Engineer: The target is a phage tail protein from Pseudomonas: MSNVLNARNPYWSSQARATIELMVVFEGLEETHGELPFTASPHDPEPHGVELYERALAGEFGPVQDTPIELVRVQVMCARGDRSAAATARIDELVNQYEELQDAVSLDMATDDQRKALPAVRAEIDAYRLYRVQLGQLDTKPGYPLDFEWPTPPANPFVYEPPEPEAPAQDVSDDDQQST

The starting minibinder is: RRIYIAIRENPDDGRYEVFIVDGDREESLTLTADELRRFLERLLRHAEARRPFQDPEDGYRYFVIEI

Modelled complex:
């Protein structure tokens, strides 16, 4: 069992408020380690970690402060990077699909379904490119980085339901309806 | 003055994504392991660094550098 001799400066690790960062002096470690940064979690596998979280949340070490604005900003940059990378990966996949469809059309071997897919795939590429531009402009949004509206990614095209073996009567394929 | 840095290895190519906030300045870098080591060596020569912490959800390690 590790006893906390001192703890100070608690703050939320992120705006999700799942864990608390604080500086801790542990009994038996004060001379060799002094003050140590510690992440207190309600899900810590060690009981003393859970206990420290509960004590911090209860205000024993002062009120838990908001996540520092610069830390929030760097966390937003990380999340933006991940969303932009995911958009790029989807764009690359869609561009490859577009090229395959274009090849079939160019060789005069495209099915009716393949010909209909071209404008839908193109629209989805354009939507993801717009989304990625919007991700690059987060710092222009009101409330950035603390409280702002994230751009919405385009709808997932894999919601497509496969047709039945016999071609049922389907009147309309609206290419714009596949984009968001 | 505090500088906040987030670092995560990209497992696909072994490069590191590095995000830096210094006051109002934002910077992003993609570095090889050697470039990251040199970057950190230069930075720590001029500053006190607190031990990093890791967010379990995003996989980034966050560094706070005191100057």
């Amino acid at each position: 069992m590790s006893n906390v001799l001192n703890a100070r400066n608690p703050y939320w690790s992120s705006q999700a408020r799942a864990t608390i960062e604080l500086m801790v002096v542990f009994e038996g470690l004060e001379e060799t380690h002094g003050e140590l940064p510690f992440t207190a979690s309600p899900h810590d596998p060690e009981p003393h970690g859970v206990e420290l979280y509960e004590r911090a949340l209860a205000g024993e070490f002062g009120p838990v402060q908001d996540t520092p604005i610069e830390l929030v900003r760097v966390q937003v940059m990380c999340a933006r990077g991940d969303r932009s990378a995911a958009a790029t990966a989807r764009i690359d996949e869609l561009v490859n699909q577009y090229e395959e469809l274009q090849d079939a059309v160019s060789l005069d071997m495209a099915t009716d379904d393949q010909r209909k897919a071209l404008p839908a795939v193109r629209a989805e590429i354009d939507a993801y490119r717009l989304y990625r531009v919007q991700l690059g402009q987060l710092d222009t949004k009101p409330g950035y980085p603390l409280d702002f509206e994230w751009p919405t990614p385009p709808a997932n095209p894999f919601v497509y339901e496969p047709p039945e073996p016999e071609a049922p009567a389907q009147d309309v394929s609206d290419d714009d309806q596949q984009s968001t | 003055r505090r500088i906040y840095i987030a670092i995560r290895e990209n497992p696909d190519d072994g490069r590191y994504e590095v995000f830096i906030v210094d006051g109002d300045r934002e910077e992003s870098l993609t570095l090889t392991a050697d470039e990251l080591r040199r970057f950190l060596e230069r930075l720590l020569r001029h500053a006190e660094a607190r031990r990093p912490f890791q967010d379990p959800e995003d996989g980034y390690r966050y560094f706070v550098i005191e100057i």

Analyst: All structures and changes in binding here are predictions, not measurements.

Engineer: What do V21R and R51M do to the binder?

Analyst: Binder Val21, on strand 2, rests against the target's helical Glu70, Arg73 and Val74, while Arg51, on strand 4, meets target Pro37. The mutant greatly underperforms in silico and has no reliable pose. Arginine may be too long and too positive beside target Arg73, though either substitution could be responsible.

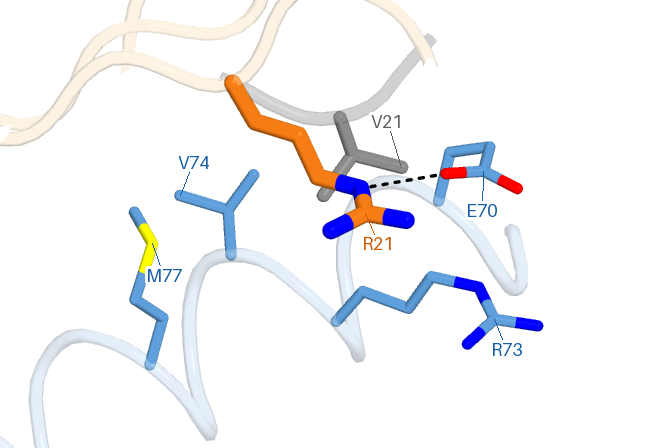
V21R, with the old side chain in gray, the new in orange, and target Glu70, Arg73, Val74 and Met77 in blue. Dashes in these pictures mark polar contacts in a single prediction; a bond that most other predictions lack is treated as absent in the text.

Engineer: How about R25K with Y60I?

Analyst: Binder Arg25, on strand 3, grazes target Arg73, and Tyr60, on strand 5, lies against target Cys78. This pair underperforms in silico. Its placement is uncertain, so losing the ring at target Cys78 is only a possible cause.

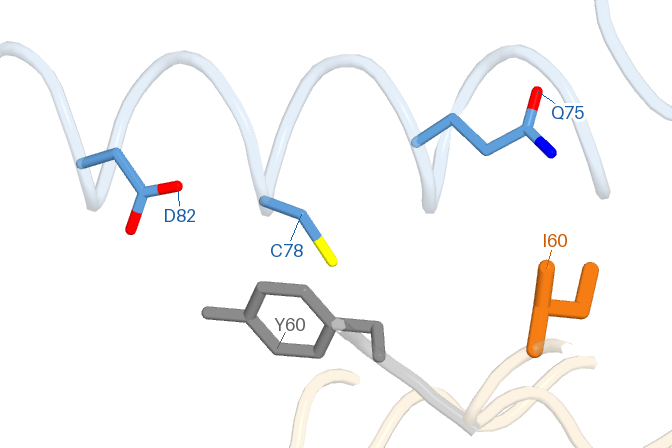
Y60I laid onto the parent's pose, near target Gln75, Cys78 and Asp82.

Engineer: And V21M with R51E?

Analyst: Binder Val21 again starts against target Glu70, Arg73 and Val74, and binder Arg51 against target Pro37. The mutant underperforms the parent sequence in silico, with no dependable pose. Both replacements for valine are longer, hinting at limited room, but neither comes alone.

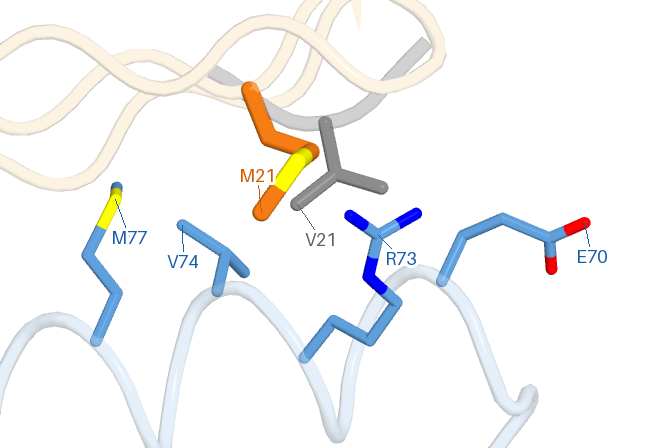
V21M beside target Glu70, Arg73, Val74 and Met77.

Engineer: What happens with E26K and D55G?

Analyst: Binder Glu26, on strand 3, forms a salt bridge with target Arg73, hydrogen-bonds to target Tyr144 and touches target Met77. Binder Asp55, on strand 4, skims target Ser14. In silico, the mutant underperforms by a wide margin. No convincing pose emerges, but lysine would plausibly turn attraction to Arg73 into repulsion, and glycine may loosen the strand.

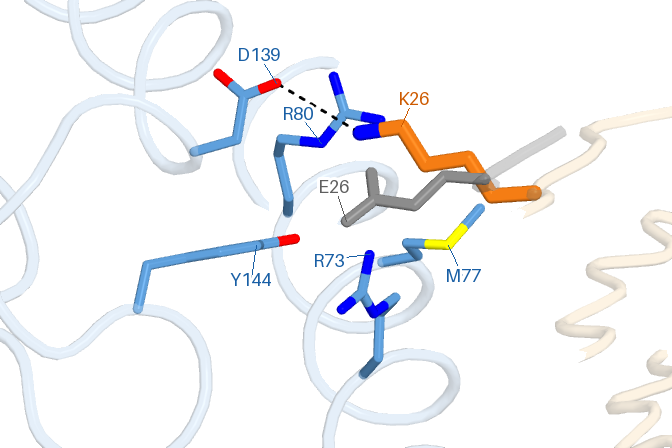
E26K with target Arg73, Met77, Arg80, Asp139 and Tyr144.

Engineer: What about F19Y and R50L?

Analyst: Binder Phe19, on strand 2, covers target Met77 and Cys78, while Arg50, on strand 4, just reaches target Met23. The mutant outperforms in silico and becomes the parent sequence. In the binder, Tyr19 keeps both contacts, Leu50 has no lasting one, and Tyr60 gains a hydrogen bond to target Asp82. That bond may help, but neither substitution can be credited separately.

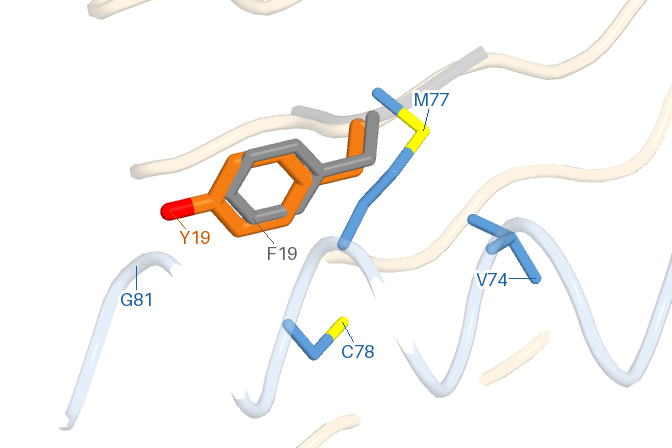
F19Y near target Val74, Met77, Cys78 and Gly81.

Engineer: How does V21R fare with Y62H?

Analyst: Binder Val21 sits at target Glu70, Arg73 and Val74, and Tyr62, on strand 5, lies along target Val74, Gln75 and Cys78. The pair underperforms heavily in silico and cannot be placed reliably. Arginine may again crowd the helix, while histidine offers less hydrophobic surface than tyrosine.

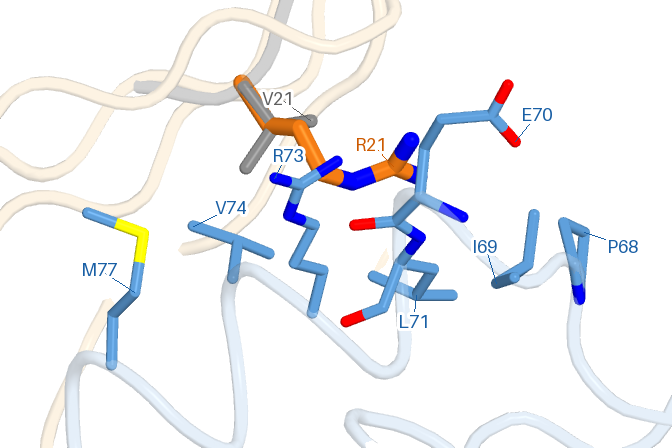
V21R laid onto the parent's pose, with target residues including Glu70, Arg73 and Val74.

Engineer: What comes of R51A and P52L?

Analyst: On binder strand 4, Arg51 now leans on target Met23, and Pro52 has no consistent contact. This mutant strongly outperforms in silico, and both substitutions carry forward. Binder Ala51 only brushes target Tyr11, binder Leu52 grazes target Pro37, and the hydrogen bond to target Asp82 disappears. These contacts don't explain the gain. Removing proline might allow a more regular strand.

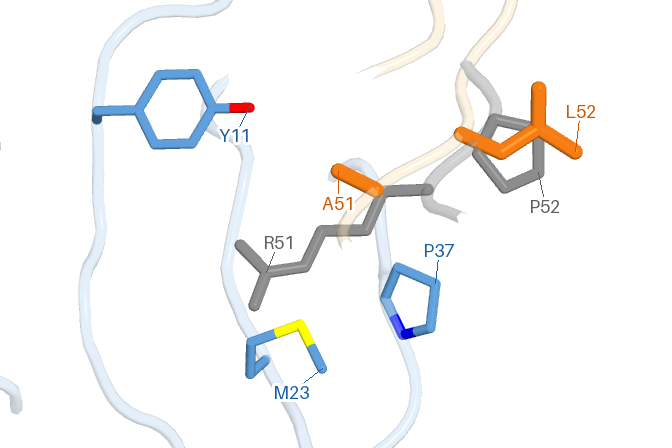
R51A and P52L with target Tyr11, Met23 and Pro37.

Engineer: And Y4I with Y19L?

Analyst: Binder Tyr4, on strand 1, contacts target Glu70 and Leu71, and binder Tyr19 covers target Met77 and Cys78. In silico, the mutant greatly underperforms. Both replacements keep those partners, and binder Ile4 adds target Val74. Broad rings may fit the helix better than branched chains touching the same residues.

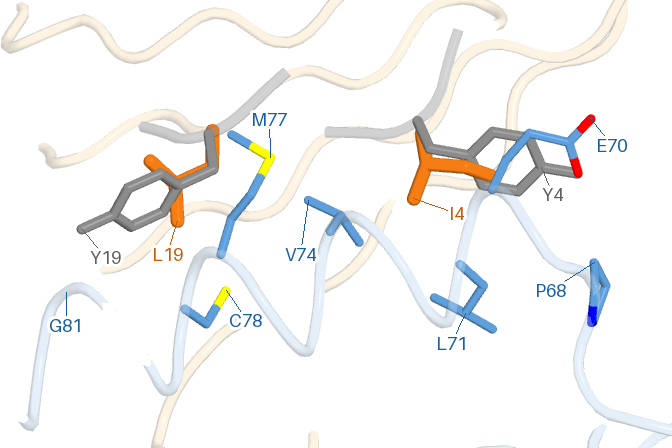
Y4I and Y19L with target residues including Glu70, Leu71, Val74, Met77 and Cys78.

Engineer: What about A6T and D24E?

Analyst: Binder Ala6, on strand 1, lightly touches target Val74 and Cys78, and the binder's loop residue Asp24 skims target Arg73. The mutant underperforms sharply in silico. Thr6 presses on alanine's two neighbours, while Glu24 stays marginal. Binder Pro56 and Glu57 reach target Thr19 and Ala16, and binder Tyr60 regains its bond to target Asp82. However, binder Glu26 loses a salt bridge to target Arg80, and binder Tyr62 leaves target Cys78. Threonine may be nudging the sheet out of position.

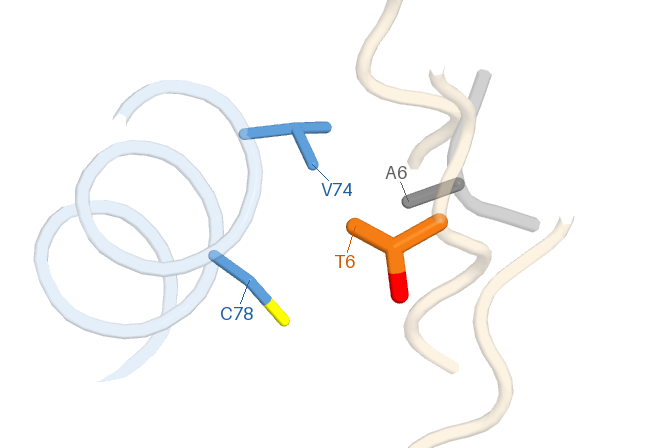
A6T facing target Val74 and Cys78.

Engineer: How do F53T and Y62F do?

Analyst: Binder Phe53, on strand 4, spans target Ser13, Glu21 and Leu71, and binder Tyr62 meets target Leu71, Val74, Gln75 and Cys78. The result is a large underperformance in silico. Phe62 retains the tyrosine's partners, but Thr53 keeps only target Glu21, making the lost ring the likelier cause.

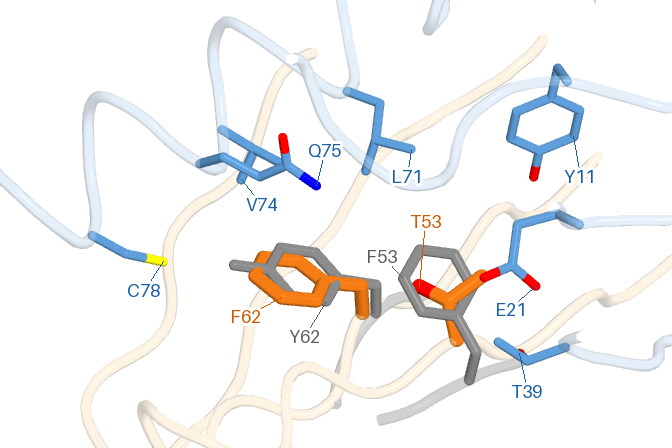
Y62F and F53T with target residues including Glu21, Leu71, Val74, Gln75 and Cys78.

Engineer: And A6V with F53L?

Analyst: Binder Ala6 just reaches target Val74 and Cys78, while binder Phe53 bridges target Ser13, Glu21 and Leu71. This mutant also underperforms greatly in silico. Val6 sits more tightly on the helix and Leu53 holds only target Glu21, although binder Tyr60 bonds to target Asp82. Crowding, lost reach or both could be responsible.

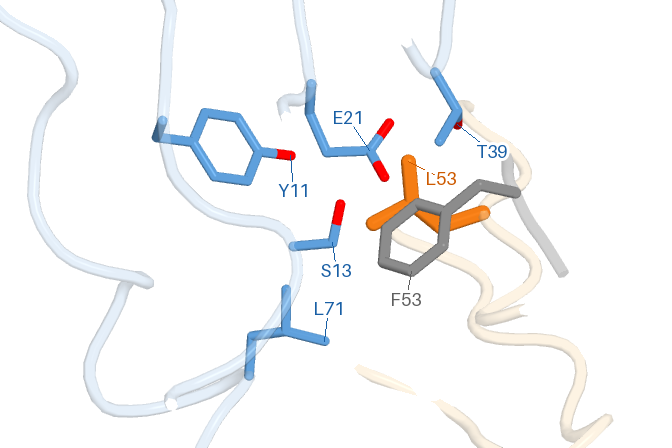
F53L among target Tyr11, Ser13, Glu21, Thr39 and Leu71.

Engineer: What do I20V and Y62I change?

Analyst: Binder Ile20, on strand 2, brushes target Val74 and Met77, and binder Tyr62 lies across target Leu71, Val74, Gln75 and Cys78. In silico, the pair underperforms by a long way. Val20 loses steady contact, and Ile62 gives up target Gln75 and Cys78. Binder Tyr4 and Phe53 add target Val74 and Tyr11 respectively, but the salt bridge to target Arg80 goes, and binder Asp58 nears the similarly charged target Asp82. Isoleucine probably covers too little of the helix.

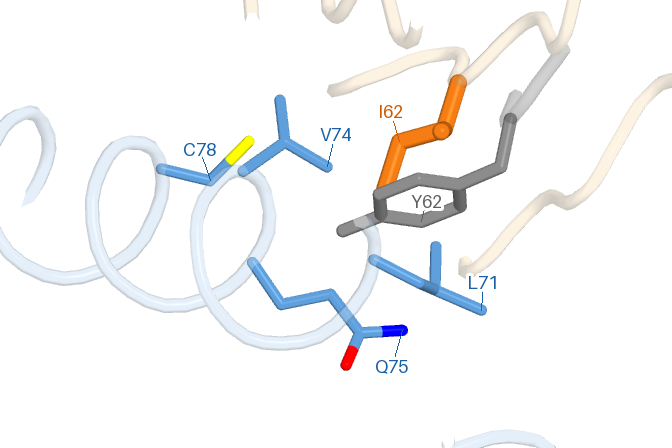
Y62I against target Leu71, Val74, Gln75 and Cys78.

Engineer: How about A6I with Y19F?

Analyst: Binder Ala6 grazes target Val74 and Cys78, and binder Tyr19 rests on target Met77 and Cys78. The mutant heavily underperforms in silico. Phe19 keeps its partners, while Ile6 presses on target Val74, Gln75 and Cys78, and binder Tyr62 loses Val74 and Cys78. Binder Ala51 gains target Pro37, and the hydrogen bond to target Asp82 returns. Every larger residue tried at binder position 6 accompanies a large loss, suggesting crowding, though none is isolated.

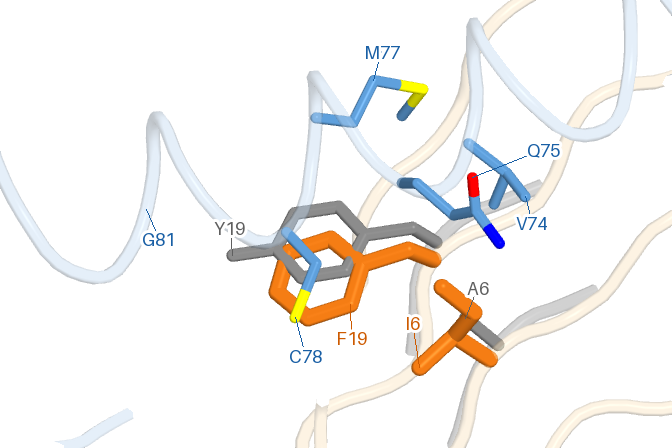
Y19F and A6I with target Val74, Gln75, Met77, Cys78 and Gly81.

Engineer: What happens with Y4A and F53W?

Analyst: Binder Tyr4 meets target Glu70 and Leu71, and binder Phe53 meets target Ser13, Glu21 and Leu71. The mutant underperforms in silico. Those contacts persist, binder Ala4 and Val64 add target Val74 and Leu71 respectively, and the salt bridge to target Arg80 is lost. Tryptophan preserves the reach, so the missing tyrosine ring may matter more.

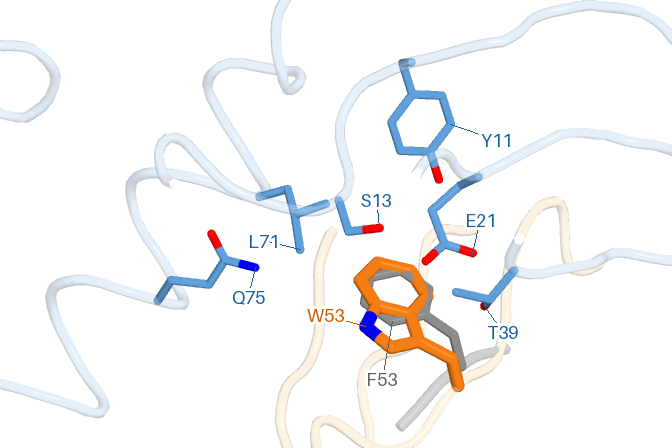
F53W with target residues including Ser13, Glu21 and Leu71.

Engineer: And R45E with A49I?

Analyst: Neither binder Arg45, in the helix, nor Ala49, on strand 4, touches the target consistently. The mutant outperforms in silico and becomes the parent sequence. Glu45 still has no steady contact, and Ile49 skims target Met23 and Pro37. Binder Phe53 gains target Thr39, while binder Glu26 loses its bridge to target Arg80. Isoleucine may steady the strand, but the contacts leave the cause unclear.

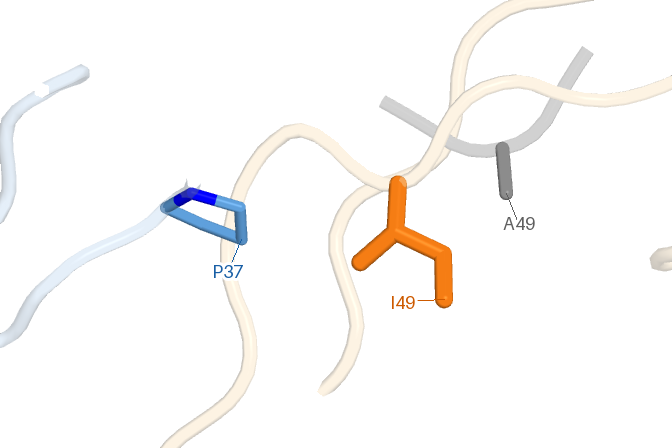
A49I near target Pro37.

Engineer: Which design is best overall?

Analyst: The one carrying F19Y, R45E, A49I, R50L, R51A and P52L. It far outperforms the start in silico and has a confidently predicted interface. Its sequence is: RRIYIAIRENPDDGRYEVYIVDGDREESLTLTADELRRFLERLLEHAEILALFQDPEDGYRYFVIEI

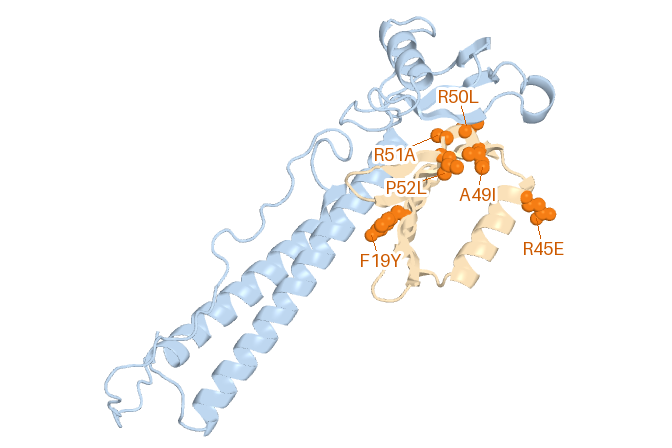
The final complex, with the target in pale blue, the binder in pale orange and side chains that differ from the start as orange spheres.

Engineer: What does this target want from a binder?

Analyst: The predictions favor an aromatic sheet face against the target helix from Glu70 to Asp82. Binder Tyr4, Tyr19, Tyr60 and Tyr62 supply rings, and binder Phe53 reaches from target Leu71 to Ser13, Glu21 and Thr39. Among these rings, the binder's small Ala6 and compact Val21 appear to fit best.

The modelled polar anchors are binder Glu26 with target Arg73 and Tyr144, binder Arg8 with target Asp82, and the backbone of binder Gly23 with target Arg73. Each predicted gain includes a nonpolar substitution within binder positions 49 to 52, despite little direct contact there.

The predictions disfavor enlarging binder positions 6 or 21, putting a positive charge at 26, or trading the interface rings for nonaromatic side chains. Because the substitutions come in pairs, each single-position preference remains an inference.